# Side-chain replacements in a minibinder against ribokinase

The target is ribokinase.

Target sequence: MSVTVVGSLNEDVVVTVDRLPGRGETVIGSAIAVLPGGKGANQAAAAGRLGTGVHMVGRVGDDPAAGRQLAALAESRVNVGRVHRTAGVPTGTATIPVEAVGGENLIVVVPGANAELTPVDVDVESVHRAGVLLLQLETPLDTVRAAAAATRGTVVLNPAPPQPLPAELLARVDVLVPNEHELRRLAGAADGDAAPAALAELARGLAARSVVVTLGERGALVVPTEGPVLLQAPPPVEPVDTTGAGDCFCGALSSALDRGAPLADAVRYAVAAAALSTTGAGARGALPDDDAVQALLRRTPAPTPVD

Starting binder: MLYSVKDKDGEEVLYLYVKKDKDGKIEKIILNEVDGNVAEVDEKDVEFTDDSLNVDVKVDDDEFEIDNYPLEKVN

Predicted complex (target, then binder):
Amino acid sequence: MSVTVVGSLNEDVVVTVDRLPGRGETVIGSAIAVLPGGKGANQAAAAGRLGTGVHMVGRVGDDPAAGRQLAALAESRVNVGRVHRTAGVPTGTATIPVEAVGGENLIVVVPGANAELTPVDVDVESVHRAGVLLLQLETPLDTVRAAAAATRGTVVLNPAPPQPLPAELLARVDVLVPNEHELRRLAGAADGDAAPAALAELARGLAARSVVVTLGERGALVVPTEGPVLLQAPPPVEPVDTTGAGDCFCGALSSALDRGAPLADAVRYAVAAAALSTTGAGARGALPDDDAVQALLRRTPAPTPVD
Amino acid sequence: MLYSVKDKDGEEVLYLYVKKDKDGKIEKIILNEVDGNVAEVDEKDVEFTDDSLNVDVKVDDDEFEIDNYPLEKVN
């Protein structure tokens, strides 16, 4: 069995500034980094580094950025055979000015080739036979719907960036994995009580099967179809950079589910993997292997009921 | 460095990721079969002959045998 990721590949252009520019303003940056990115590719890389069989399905341009994205995924042991080159359309790009102090940013995304991913592109054996199909919302919604409908496997959806979801897509998704902000957007809720019980009420109000809410340094909230709501606290780590921790969580969750782990156990594994990913720079800089995650699980708390 | 390997009809059949250390020695080779397996392989199991590739390696009880396939650098 394998994890199949249908999703985005981007080249991220990260520019460090003293402060984000206002409308019409020119500011001078102090550093620039060009990194592989895209939620789909980040999640695939995380699962690949854990030793899971992983297929990536997506689109890149016919440009040097495409070659860099494919090489980075291949290095992480991701099968790239269904990442298609797209004539006349550039590889997706995210331009990300980041404040040096505090890390506040803006993101400008040009979807590029990601917007050209079609239902035909996802009508492939790696999607049909996936143990887990892992999806996000950085490719066309019709293509996401088609992939979810075509697979016989477990469907995991990271609803990022948040947007209204068709009822039939939501009904097909086995595990919805929002963060707190995405949960509130999907529920139509304003900012409010961040207590686990309040968040669980929001999750239950969605017409979704299981919901796993990522909570950053508080770990994750497991809201299953049946049974108790659980809070999974993270293991102790010293974070360096939390960029991409949510993507690592989704990749690790999918890897554990593909191995047949029950949801609560898969979430515990994913919380440990995401914690490890924060110990180095960038979304992919500290992606763990399975041995590292297994070692940290010995120091990962048991989940606790929420009421 | 990523290379594509194409069949006689020009269809991609696999990708080959080759990582070299600072001295130009091969550190890692990852074979990436289109619609198939991904495997790290030893340098001894891969032979570059002029502009072609030969591989005879076992991955998960499967054997890869590829003979005289053209290599092309992926840009």

Every structure and binding effect described here is computed rather than measured.

## Mutant 1

We try Asn32→Tyr + Asp35→Glu in the binder, and the predicted verdict is a loss. Asn32, on strand 3, hydrogen-bonds to the backbone of target Val78 and Val80, while loop residue Asp35 forms a salt bridge with target Arg82. Longer side chains may spoil that geometry, but the mutant cannot be placed reliably. The starting binder remains the working design.

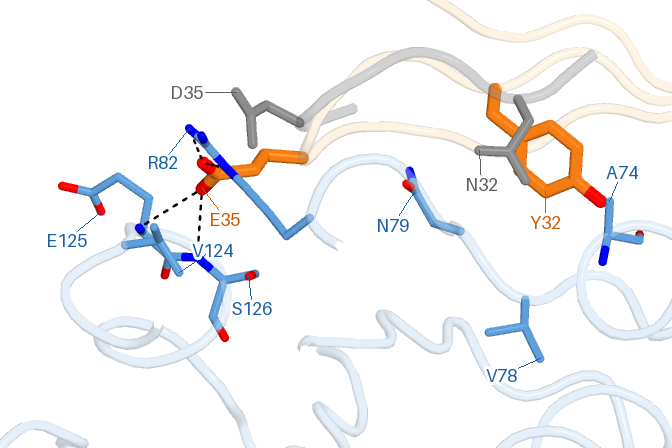
Asn32→Tyr + Asp35→Glu near target Val78, Asn79 and Arg82, with old side chains gray, new ones orange and target residues blue. Throughout, dashed lines are the polar contacts of just the one model drawn; some don't hold up in repeat predictions, and the text doesn't count them.

## Mutant 2

When you put Tyr17→Arg + Glu33→Lys + Asn75→Tyr into the binder, predicted affinity falls sharply. Tyr17, on strand 2, lies against target Ala74 and Glu75 and hydrogen-bonds to the latter. Binder Glu33 and Asn75 bond through their backbones, the first to target Asn79, the second to target Gly67 and Arg85. Losing the ring at 17 is a plausible cause, though no dependable complex emerges to confirm it.

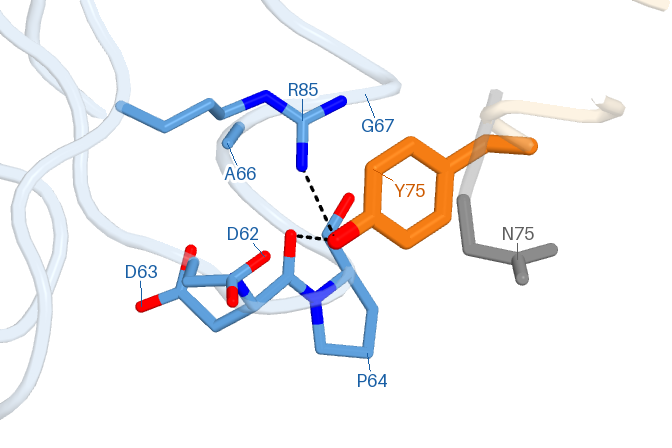
Asn75→Tyr beside target Pro64, Gly67 and Arg85.

## Mutant 3

Glu12→Ile + Asp67→His comes out as affinity-enhancing in the prediction. Binder position 12 sits in a loop and 67 on strand 7. Neither holds a steady contact with the target before or after, so their contacts do not explain the gain. Both replacements enter the working design.

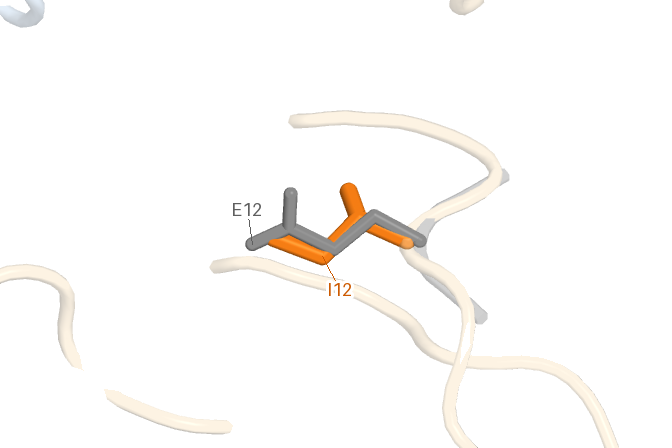
Glu12→Ile, with no target residue close enough to draw.

## Mutant 4

Introduced into the binder, Tyr15→Asp + Asp35→Thr leaves modelled affinity severely compromised. Tyr15, on strand 2, rests against target Val80, a hydrophobic neighbour ill suited to a carboxylate. Threonine, being uncharged, cannot keep the salt bridge to target Arg82. Either could matter, and the mutant's placement is uncertain.

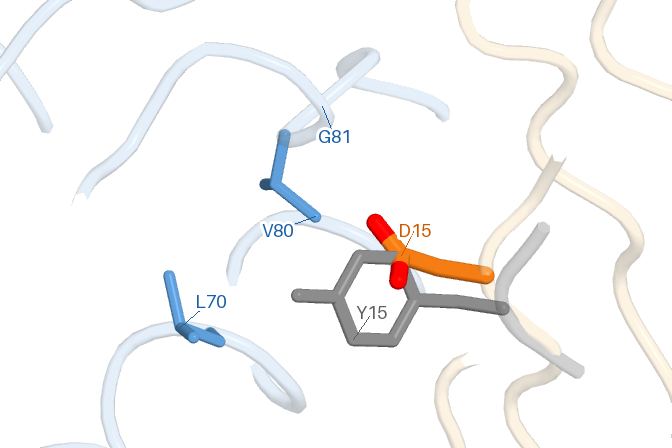
Tyr15→Asp near target Leu70, Val80 and Gly81.

## Mutant 5

Once Tyr17→Glu + Gly36→Ser is introduced, the design is expected to bind much more weakly. Glutamate puts a negative charge where the ring met target Glu75, inviting repulsion. Binder Gly36, on strand 4, makes a backbone hydrogen bond to target Asn79, perhaps in a conformation that serine disfavors. Without a trustworthy complex, both ideas remain inferences.

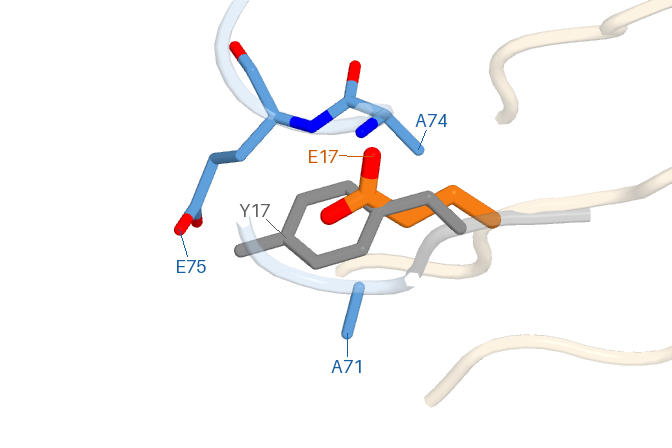
Tyr17→Glu beside target Ala71, Ala74 and Glu75.

## Mutant 6

For Asn32→His + Glu40→Tyr + Val74→Ile, the computed verdict is a large loss. In the working design, Glu40 on strand 4 forms a salt bridge with target Arg77, while loop residue Val74 only grazes the target. The mutant gives up that charge and the backbone-binding amide of Asn32 together, which may be why it finds no convincing position.

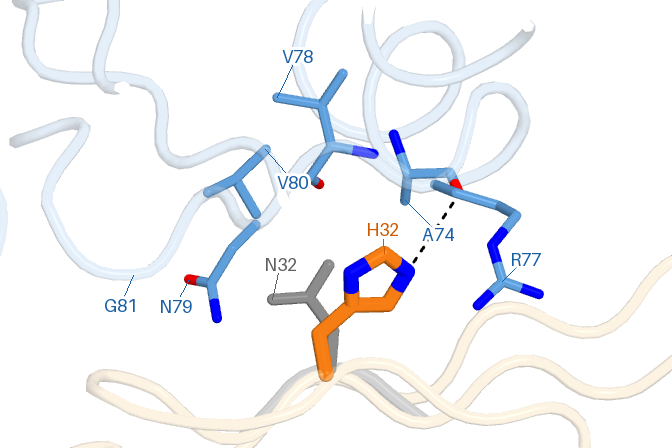
Asn32→His near target Val78, Asn79 and Val80.

## Mutant 7

Put Val38→Ser + Glu40→Leu into the binder and predicted affinity falls. Val38, on strand 4, nestles against target Arg77 and Asn79, and serine trades that packing for a hydrogen bond to Asn79. Leu40 merely brushes Arg77, and binder Asn32 loses its bond to target Val78. The new hydrogen bond apparently cannot make up for the looser hold on this target loop.

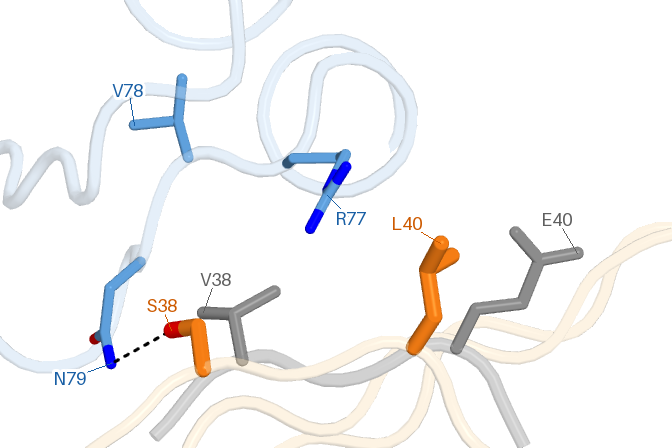
Val38→Ser + Glu40→Leu beside target Arg77, Val78 and Asn79.

## Mutant 8

The prediction marks Leu2→Phe + Lys19→Phe + Val74→Asn as strongly affinity-reducing. Leu2, on strand 1, fits against Leu70 and Ala71 of the target helix, and Lys19, on strand 2, pairs with target Glu75. Phenylalanine may crowd the first site and cannot supply the charge at the second, but the complex is too uncertain to apportion blame.

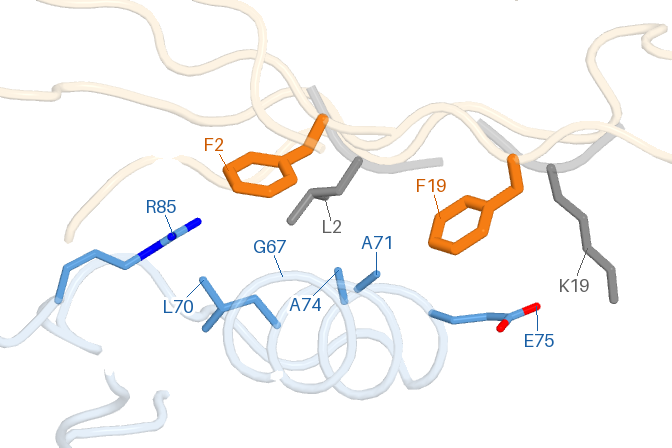
Leu2→Phe + Lys19→Phe near target Leu70, Ala71 and Glu75.

## Mutant 9

Built into the binder, Asn32→Gly + Val38→Arg gives a badly compromised computed affinity. Glycine has no side chain to reach the target backbone, and arginine would bring positive charge next to target Arg77. Both seem unfavorable, although no reliable binding mode is found.

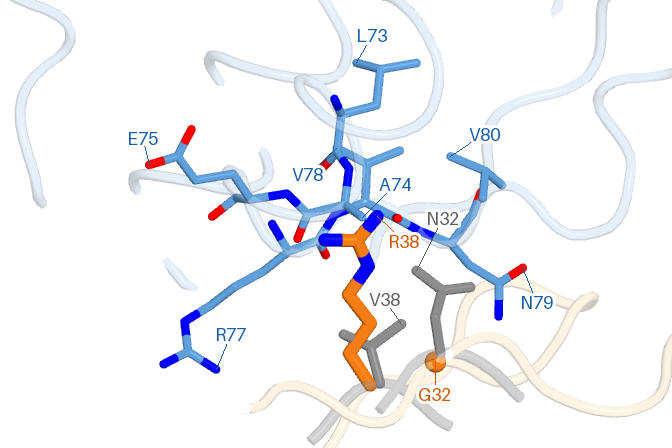
Asn32→Gly + Val38→Arg laid onto the earlier design's pose, near target Arg77, Val78, Asn79 and Val80.

## Mutant 10

With Tyr15→Arg + Asn32→Phe + Val38→Gln in place, the design becomes a weaker binder in the model. Phe32 exchanges hydrogen bonds for packing against target Ala74 and Arg77 through Asn79, and Gln38 bonds to the Arg77 backbone. Arg15, however, scarcely reaches target Val80. Binder Ile30 also leaves target Glu75, and Gly36 loses its bond to Asn79. These losses seem to outweigh the additions.

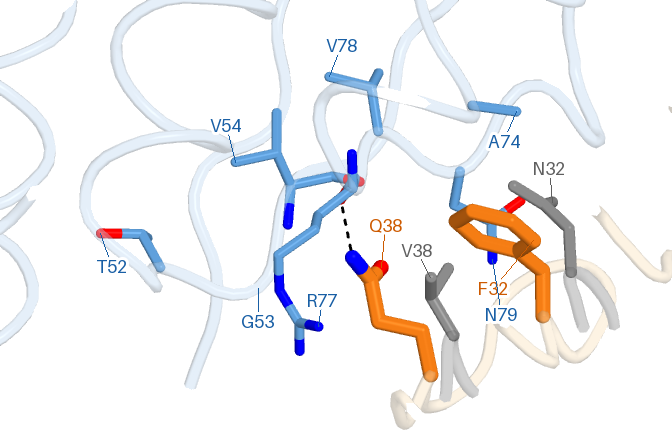
Asn32→Phe + Val38→Gln beside target Ala74, Arg77, Val78 and Asn79.

## Mutant 11

We try Glu43→Phe + Asn54→His + Pro70→Lys, and the predicted verdict is a gain. These binder positions lie in a loop, on strand 6 and on strand 7, and none engages the target steadily in either form. An effect on the binder's own fold is conceivable, but the contacts offer no explanation. All three are carried forward.

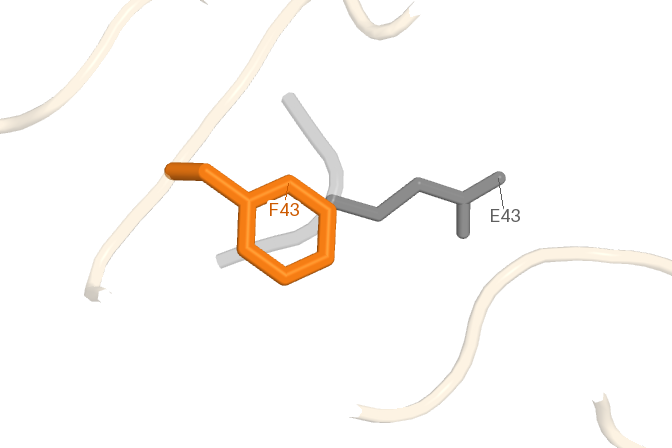
Glu43→Phe, with the old binder laid onto the new pose and no target residue near enough to show.

## Mutant 12

When you add Leu16→Val + Asn37→Asp, expected affinity rises. Binder position 16, on strand 2, has no lasting target contact, and 37, on strand 4, only skims target Asn79 as either residue. The cause is not evident at the interface. Both replacements join the working design.

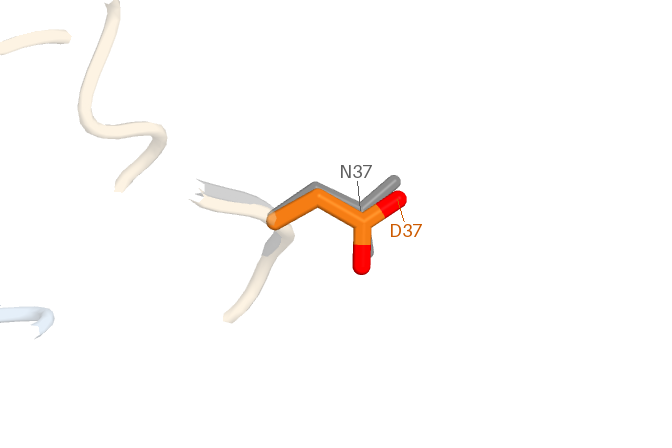
Asn37→Asp, with no target residue within drawing range.

## Mutant 13

Asn32→Phe + Val38→Asp + Glu40→Phe is computed to be affinity-reducing. Asp38 takes over the salt bridge to target Arg77, and Phe40 leans on that arginine. Phe32 again substitutes packing for hydrogen bonds, while target Glu75 loses its bond to binder Tyr17 and its contact with Ile30. Moving the charge does not appear to compensate for the other changes.

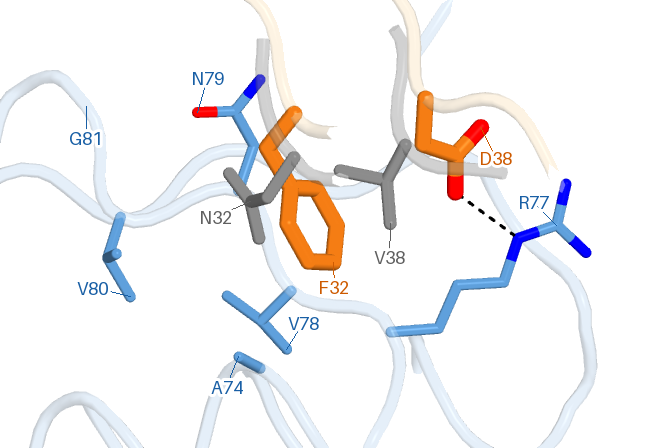
Asn32→Phe + Val38→Asp near target Ala74, Arg77 and Asn79.

## Mutant 14

Introduced into the binder, Asn32→Phe + Val38→Ala leaves predicted affinity roughly conserved. Phe32 covers the same patch, and Ala38 hardly reaches target Arg77. The same contacts with target Glu75 disappear, but binder Leu2 gains target Ala74, and Tyr15 takes over from Val34 against target Gly81. A ring at 32 thus seems tolerable, perhaps because its neighbour is small and Tyr15 and Glu40 remain. The working design stays unchanged.

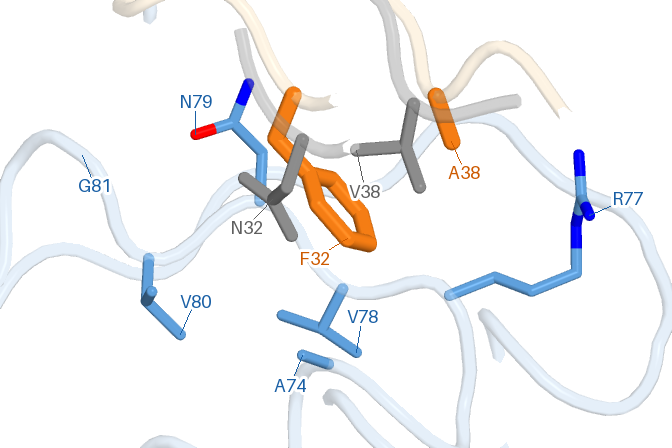
Asn32→Phe + Val38→Ala beside target Ala74, Arg77 and Asn79.

## Mutant 15

Once Tyr15→Leu + Glu40→Tyr goes in, modelled binding becomes much weaker. Leu15 still meets target Val80, and Tyr40 lies against target Arg77 without the salt bridge. Binder Asn32 loses its bond to target Val78 and gains one to Asn79. Losing the charge pair may contribute, but these modest shifts do not fully explain so large a drop.

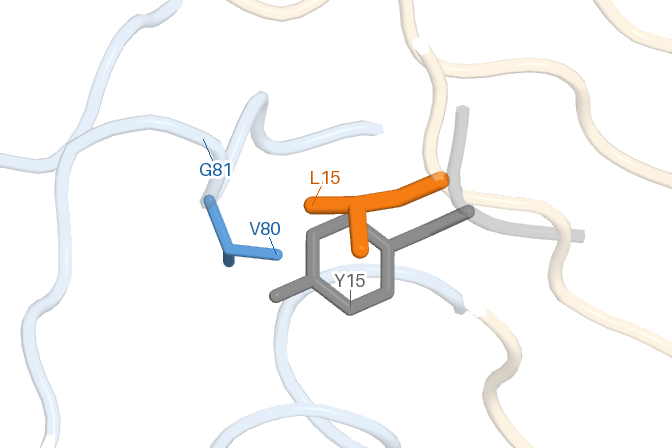
Tyr15→Leu next to target Val80 and Gly81.

## Mutant 16

For Asp42→Glu + Lys44→Glu + Tyr69→Phe, the computed verdict is neutral. Binder loop positions 42 and 44 and strand 7 position 69 make no persistent target contact before or after. The replacements are not kept.

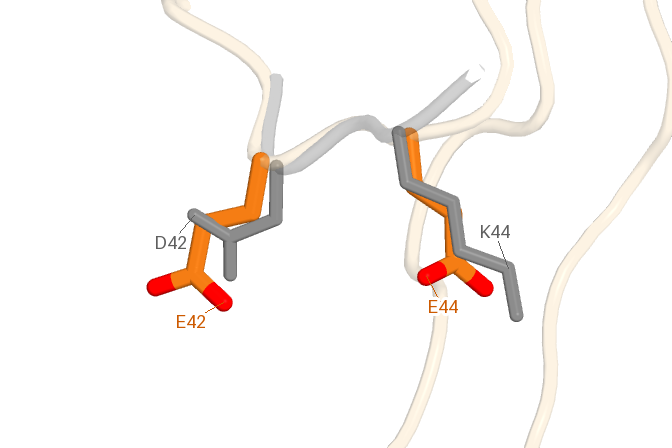
Asp42→Glu + Lys44→Glu, with no target residue close enough to appear.

## Mutant 17

Put Lys19→Gly + Val38→Ile + Glu40→Asp into the binder and predicted affinity falls steeply. Lys19 by now has only a glancing contact with target Glu75 to lose. Ile38 keeps valine's contacts and adds target Val78, and Asp40 retains the salt bridge to target Arg77. The contacts therefore explain little, though glycine may destabilize strand 2.

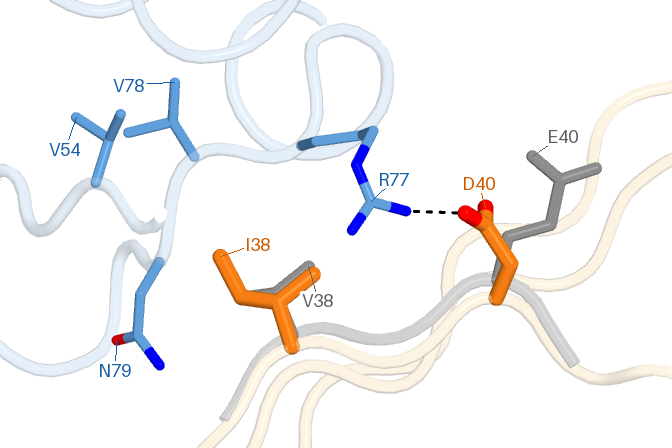
Val38→Ile + Glu40→Asp near target Arg77, Val78 and Asn79.

## What this target wants from a binder

The best design is mutant 12, predicted to bind far better than the start. It carries Glu12→Ile + Leu16→Val + Asn37→Asp + Glu43→Phe + Asn54→His + Asp67→His + Pro70→Lys.

Final binder: MLYSVKDKDGEIVLYVYVKKDKDGKIEKIILNEVDGDVAEVDFKDVEFTDDSLHVDVKVDDDEFEIHNYKLEKVN

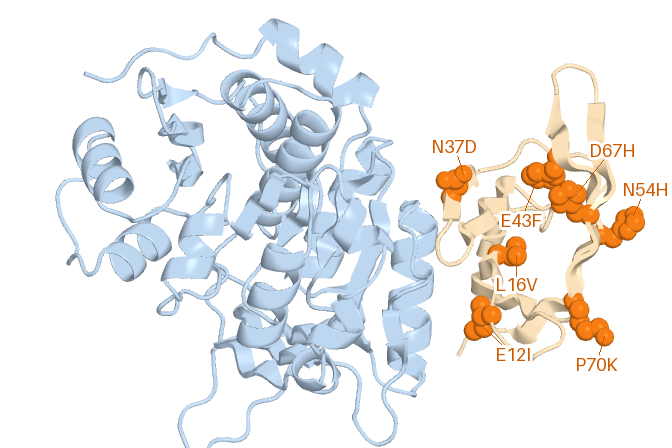
The final complex, with the target pale blue, the binder pale orange and side chains that differ from the start as orange spheres.

The predictions favor preserving the binding face, since every retained replacement lies off it or at its fringe. Along the target loop from Arg77 to Arg82, they favor an amide at binder position 32 to bond with the backbone, a compact hydrophobic residue at 38, and acids at 35 and 40 for Arg82 and Arg77. Binder Tyr15 covers target Val80, Val34 meets target Gly81, and the backbones of Glu33 and Gly36 hold target Asn79. Against the target helix, binder Leu2, Tyr17 and Ile30 supply the packing, while the terminal Asn75 bonds through its backbone to target Arg85.

The predictions disfavor charged residues at binder positions 15 and 17, removal of the acid at 40, and most replacements of Asn32, although phenylalanine paired with Ala38 breaks even. Because every mutant combines replacements, each of these single-position preferences is an inference.